Student: An arginine on a helix of the target, a DUF2783 domain-containing protein, meets both chains of this antibody Fv.

The target: MPGITDPDELKFLESVFEEACRVSKVSRDSPEAENMALKLMLLHQSGVDDRGQLLEATIALADPDADQG

The starting antibody: VH: EVQLVQSGAEVKKPGSSVKVSCKASGYTFSSSYMSWVRQAPGQGLEWMGEIDTNNGNTYYAQKFQGRVTITADESTSTAYMELSSLRSEDTAVYYCARDGDFGNPAIAYWGQGTLVTVSS VL: NFMLTQPHSVSESPGKTVTISCTRSSGNIRIRGVQWYQQRPGSAPTTVIYRSNKRPSGVPDRFSGSIDSSSNSASLTISGLKTEDEADYYCQSYDSSLSDYVFGGGTKLTVL

Predicted structure:
């Protein structure tokens, strides 16, 4: 996670990222995973701190079905 | 053609362990997740856990945490599920399933199932 | 955690249309979408719908899926019913609070 120096914050965000990749079935080594990591970090920096909210928003960004009502 | 071939049926005593194998062919083994799902007689499906076959990370349903161990051997393209401290309630057909595919959202292929009977 | 409720059984004649419902008791059914599995007697399950409304390669387009957010439910619709569609059908949803997957209790489809 770029720009994160607090070990506890890094561990928290990596936990969310790992779960989002798993549920979305996205390889951590892929361009899709890099995009998800960036968006997760930006959501957190914008003030989203709740694990559940971060996870669900990150999964929604990776899932094109999130746009369908 | 993708195939998942599981080990044969087992009869076990309460308190013992069982290890079911799932040999994969027809795709790059390290490119997906391998899930384990069970089905008790006359019952529905129950997810047990999965392994990321690329990095070895495992994820378990809370119900099975501490009793289930999922592993994979890339050299033989084989995944394993071990369930310990067996009880009669663990009598079920155990399935492996390839869950998801990279760049192709096409869906899991399932093994043929392995019946595990737990009786005294 | 939550429950996924399906009707125990449904029946309909060949050539007709059937809809199988799957209602999630709490939490948002749209998270990761809903998967649908078909299991014929004596066989392993197969996937017929993933992410609520998408078909894997080889699944006929007479199988379709949808979500109704107002009732927090998913539906599997099978049109042009064939006798080979007689099977058990399971829905599945993601539990973000426990980080695992939950299946519905299953629906037995009888084609008369």

Tutor: That is target R22, which, like K25, forms a salt bridge with heavy-chain E50. All structures and binding effects here are inferred by computation, not observed. Numbering runs sequentially along each chain, without an antibody scheme.

Student: Heavy-chain N57 hydrogen-bonds to target E18. Does N to V at position 57 tighten or loosen the modelled complex?

Tutor: It tightens it, giving a new running best. Valine makes no lasting contact, but the pose shifts, and heavy-chain Y33 and D52 gain hydrogen bonds to the target's V26 backbone and S27. These may outweigh lost light-chain contacts.

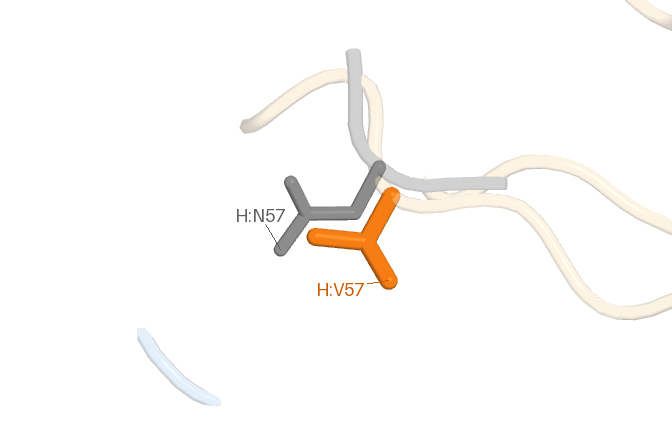
Heavy-chain N to V at position 57, old side chain gray and new orange, with target residues, otherwise blue, too distant to draw. Throughout, dashed lines are the polar contacts of just the one model drawn; a bond that most other predictions lack is treated as absent in the text.

Student: Heavy-chain F102 rests against target V26, A62 and P64; light-chain R51 pairs with target D63. Where does binding move with F to R at position 102 and R to K at position 51?

Tutor: Downward, by prediction. Arginine reaches target E32 and the A62 backbone but leaves P64, while lysine only grazes D63. Either loss could matter.

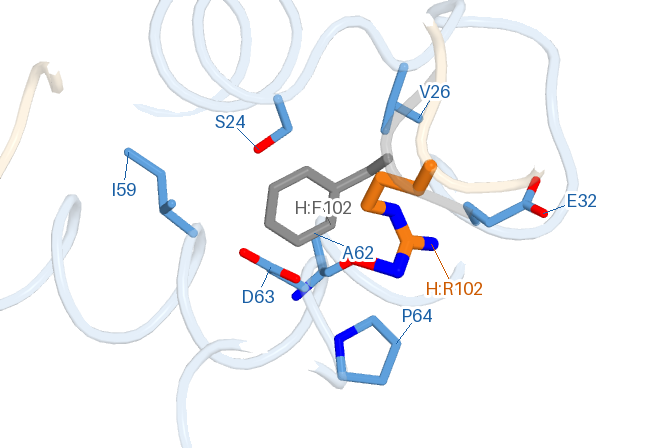
Heavy-chain F to R at position 102, near target V26, E32 and A62.

Student: Light-chain K54 also pairs with target D63. What direction follows from K to N at position 54, plus heavy-chain F to S at position 102?

Tutor: Predicted binding deteriorates sharply. No reliable pose emerges, so blaming the missing ring or charge is conjecture.

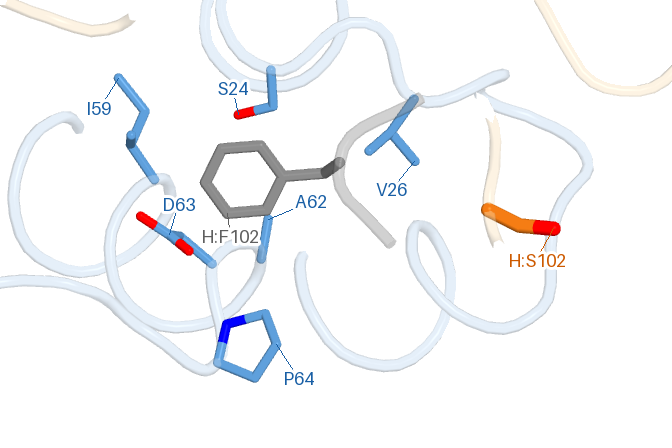
Heavy-chain F to S at position 102, overlaid on the earlier pose near target V26 and P64.

Student: Light-chain R32 forms a salt bridge with target E19, near target R51. Can I order R to P at position 32 without losing binding?

Tutor: Yes, binding is expected to hold steady, leaving the running best unchanged. Proline contacts target V23, and relief from charge repulsion may offset the lost bridge.

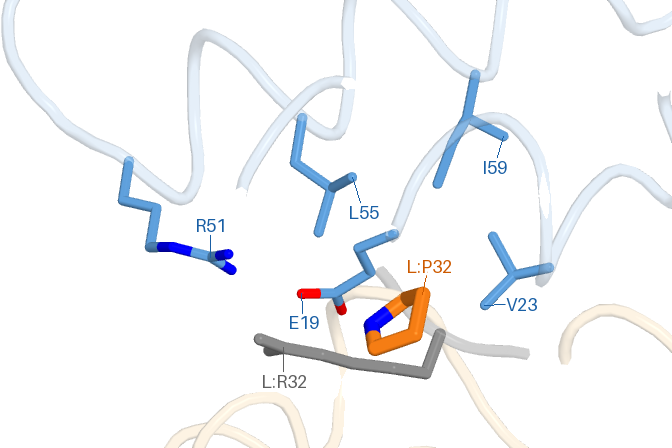
Light-chain R to P at position 32, near target E19, V23 and R51.

Student: Heavy-chain Y59 hydrogen-bonds to target E18 and lies against R22. Does Y to T at position 59 tighten or loosen the complex?

Tutor: It greatly loosens the modelled complex. Threonine touches and hydrogen-bonds to R22 but misses E18, and probably cannot replace the ring's broad surface.

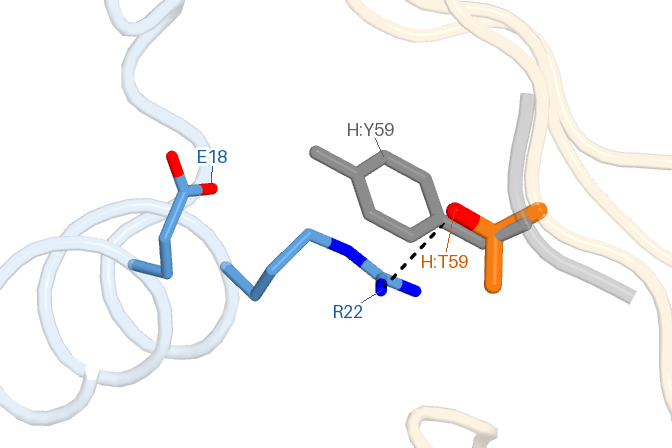
Heavy-chain Y to T at position 59, near target E18 and R22.

Student: Light-chain D100 grazes target R22, and light-chain Y101 hydrogen-bonds to target K25 and the R22 backbone. Which way does binding go with D to Y at position 100 and Y to K at position 101?

Tutor: Steeply downward in the prediction, with no dependable pose. Lysine may be repelled by those positive residues, though neither replacement is isolated.

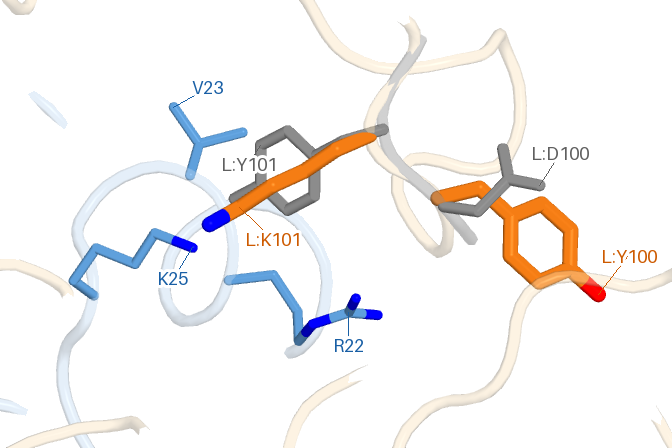
Light-chain D to Y at position 100 and Y to K at position 101, overlaid on the earlier pose near target R22 and K25.

Student: The backbone of light-chain S99 hydrogen-bonds to target R22. For S to Q at position 99, what is the direction of any change?

Tutor: Essentially none is predicted, so the running best stays. The bond survives, presumably because it needs no particular side chain.

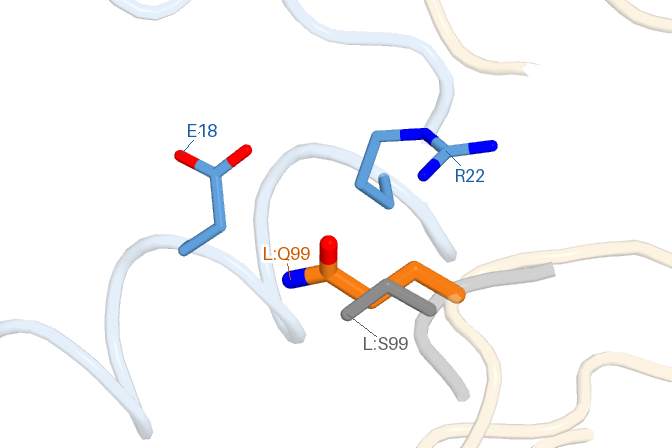
Light-chain S to Q at position 99, near target E18 and R22.

Student: Heavy-chain Y33 touches target R22, K25 and V26, bonding to the V26 backbone. Can I safely order Y to R at position 33?

Tutor: No, predicted binding drops. Arginine keeps that bond and pairs with target E18, but sits near R22, which likely repels it. The pose shifts, breaking heavy-chain E50's bridge to target K25.

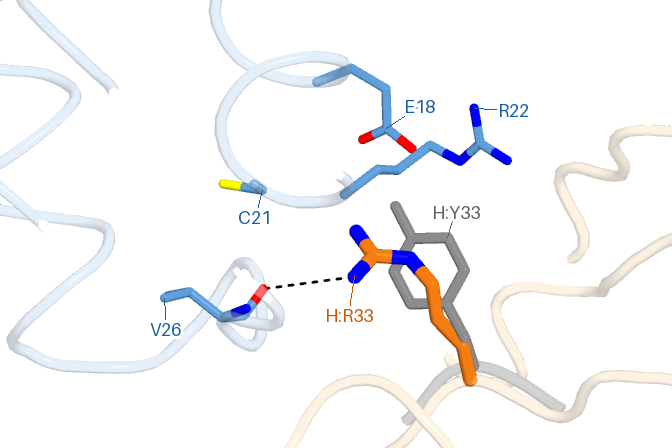
Heavy-chain Y to R at position 33, near target E18, R22 and V26.

Student: Light-chain S96 brushes target E19. Does S to W at position 96, with heavy-chain Y to D at position 59 beside target E18 and R22, tighten or loosen things?

Tutor: The modelled complex loosens greatly and has no trustworthy pose. Aspartate might repel E18, or tryptophan might crowd E19.

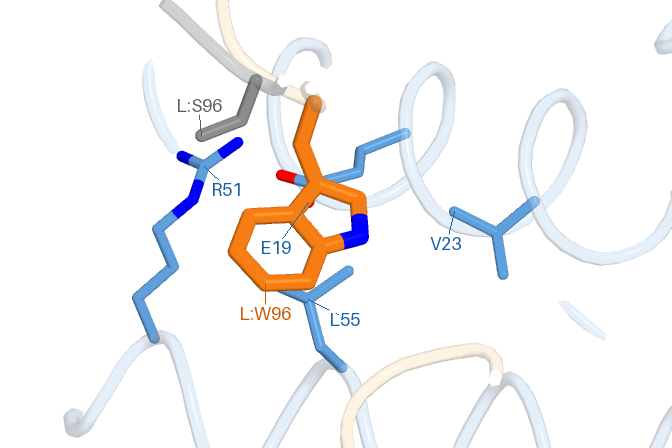
Light-chain S to W at position 96, overlaid on the earlier pose near target E19.

Student: Heavy-chain A106 has no stable contact, and light-chain R32 still sits by target E19 and R51. Where does binding move with A to T at position 106 and R to Y at position 32?

Tutor: Upward in the prediction, making this candidate the running best. Threonine makes no lasting contact, while tyrosine hydrogen-bonds to target E19 and nestles against V23 and L55. A neutral ring plausibly suits this hydrophobic patch beside a positive charge, although both replacements arrive together.

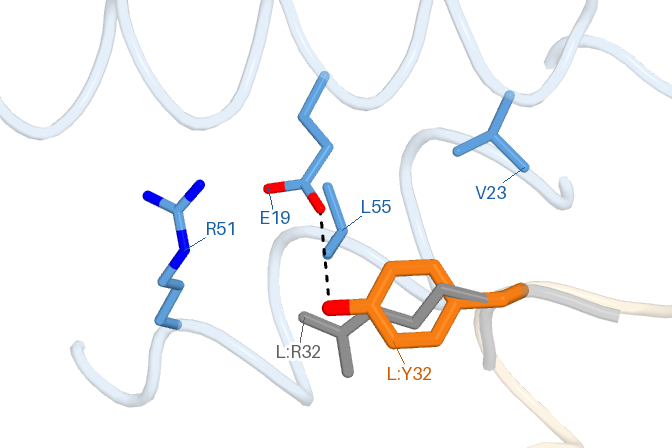
Light-chain R to Y at position 32, near target E19, V23 and L55.

Student: What direction follows from reverting that heavy-chain residue, T to A at position 106, alongside light-chain D to E at position 100, which skims target R22?

Tutor: Upward: predicted binding improves, and both replacements carry forward. Alanine has no steady contact and glutamate still only skims R22, so the contacts leave the gain unexplained.

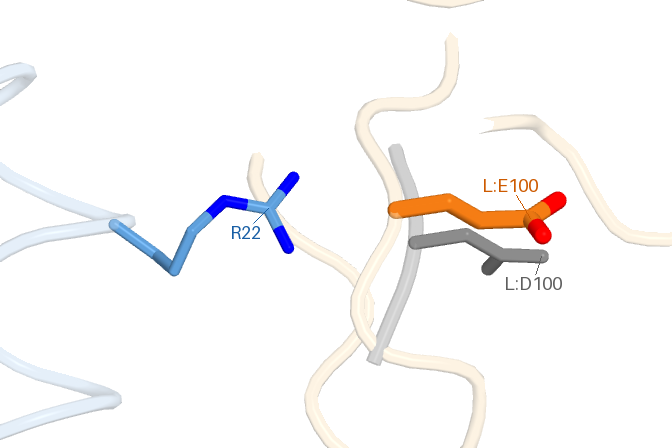
Light-chain D to E at position 100, near target R22.

Student: Heavy-chain D52 hydrogen-bonds to target S27, while heavy-chain F102 now lacks stable contacts. Can I order D to N at position 52 with F to S at position 102 without worry?

Tutor: No, computed binding falls sharply. In a shifted pose, asparagine bonds to target E18, and serine to the K25 and S27 backbones. Heavy-chain Y33 loses target K25 and V26, which may be the greater cost.

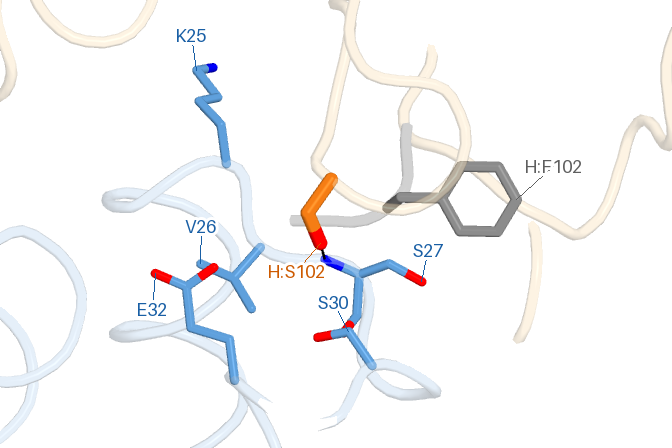
Heavy-chain F to S at position 102, near target K25, V26 and S27.

Student: Light-chain S96 now hydrogen-bonds to target E19. Does S to T at position 96, with heavy-chain D to S at position 52, target S27's partner, tighten or loosen the complex?

Tutor: It loosens greatly in the model. Threonine keeps its bond, but serine releases S27, the pose shifts, and heavy-chain Y33 again leaves the target loop. Together, these two candidates suggest that heavy-chain D52 anchors the pose, without isolating it.

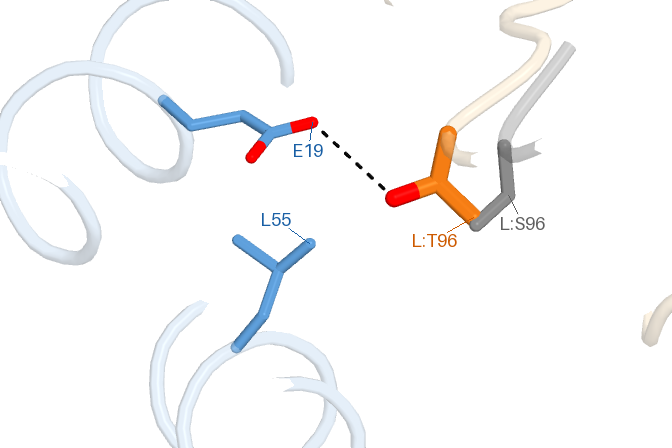
Light-chain S to T at position 96, near target E19 and L55.

Student: Heavy-chain Y59 leans on target R22; light-chain R51 bonds to the target's I59 backbone and touches D63. Which way does binding go with Y to F at position 59 and R to Q at position 51?

Tutor: Downward, by prediction. Phenylalanine keeps the R22 contact, whereas glutamine merely brushes target V23, S24 and I59, making it the likelier cause.

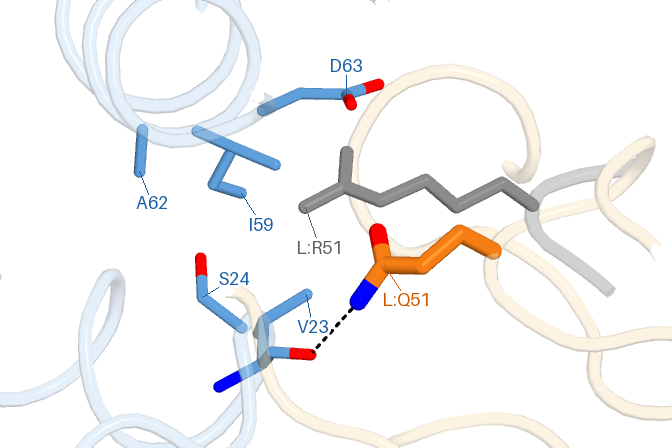
Light-chain R to Q at position 51, near target I59 and D63.

Student: Heavy-chain N54 hydrogen-bonds to target S27, and light-chain Y94 covers target E19, R22 and V23. What direction follows from N to H at position 54 and Y to N at position 94?

Tutor: Downward: modelled binding deteriorates. Histidine touches target S27 and D29 without the hydrogen bond, and asparagine trades broad packing for a bond to the V23 backbone. Either could be responsible.

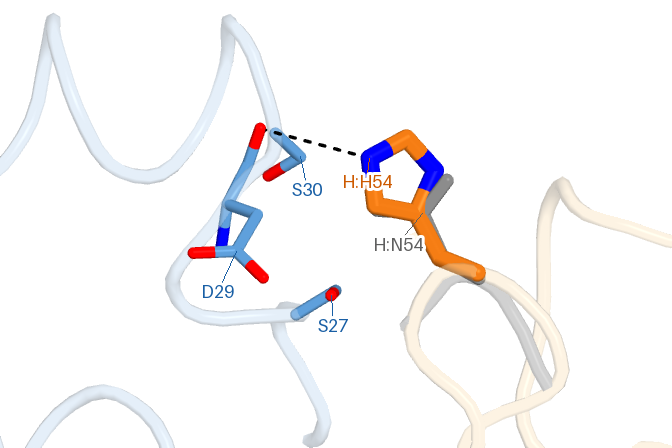
Heavy-chain N to H at position 54, near target S27 and D29.

Student: Which candidate is best overall?

Tutor: The one carrying heavy-chain V57 with light-chain Y32 and E100, predicted to bind far better than the start.

Its sequence: VH: EVQLVQSGAEVKKPGSSVKVSCKASGYTFSSSYMSWVRQAPGQGLEWMGEIDTNNGVTYYAQKFQGRVTITADESTSTAYMELSSLRSEDTAVYYCARDGDFGNPAIAYWGQGTLVTVSS VL: NFMLTQPHSVSESPGKTVTISCTRSSGNIRIYGVQWYQQRPGSAPTTVIYRSNKRPSGVPDRFSGSIDSSSNSASLTISGLKTEDEADYYCQSYDSSLSEYVFGGGTKLTVL

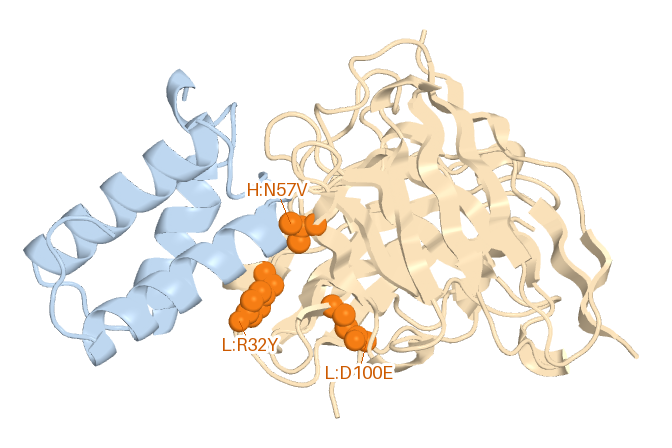
The final complex, target pale blue and binder pale orange, with side chains differing from the start as orange spheres.

Student: What does this target want from a binder?

Tutor: The predictions favor acids and aromatic rings around target R22 and K25: heavy-chain E50 and D99 for salt bridges, with heavy-chain Y33 and Y59 and light-chain Y94 and Y101 for packing. They favor short hydrogen-bonding side chains, heavy-chain D52 and N54, at target S27, with valine at heavy-chain position 57. Light-chain Y32 suits the target's V23 and L55 patch, while positive light-chain R30, R51 and K54 face its acidic E56, D63 and D65. They disfavor adding positive charge beside target R22, shrinking the surrounding rings, or disturbing the hold on the K25 to S27 loop.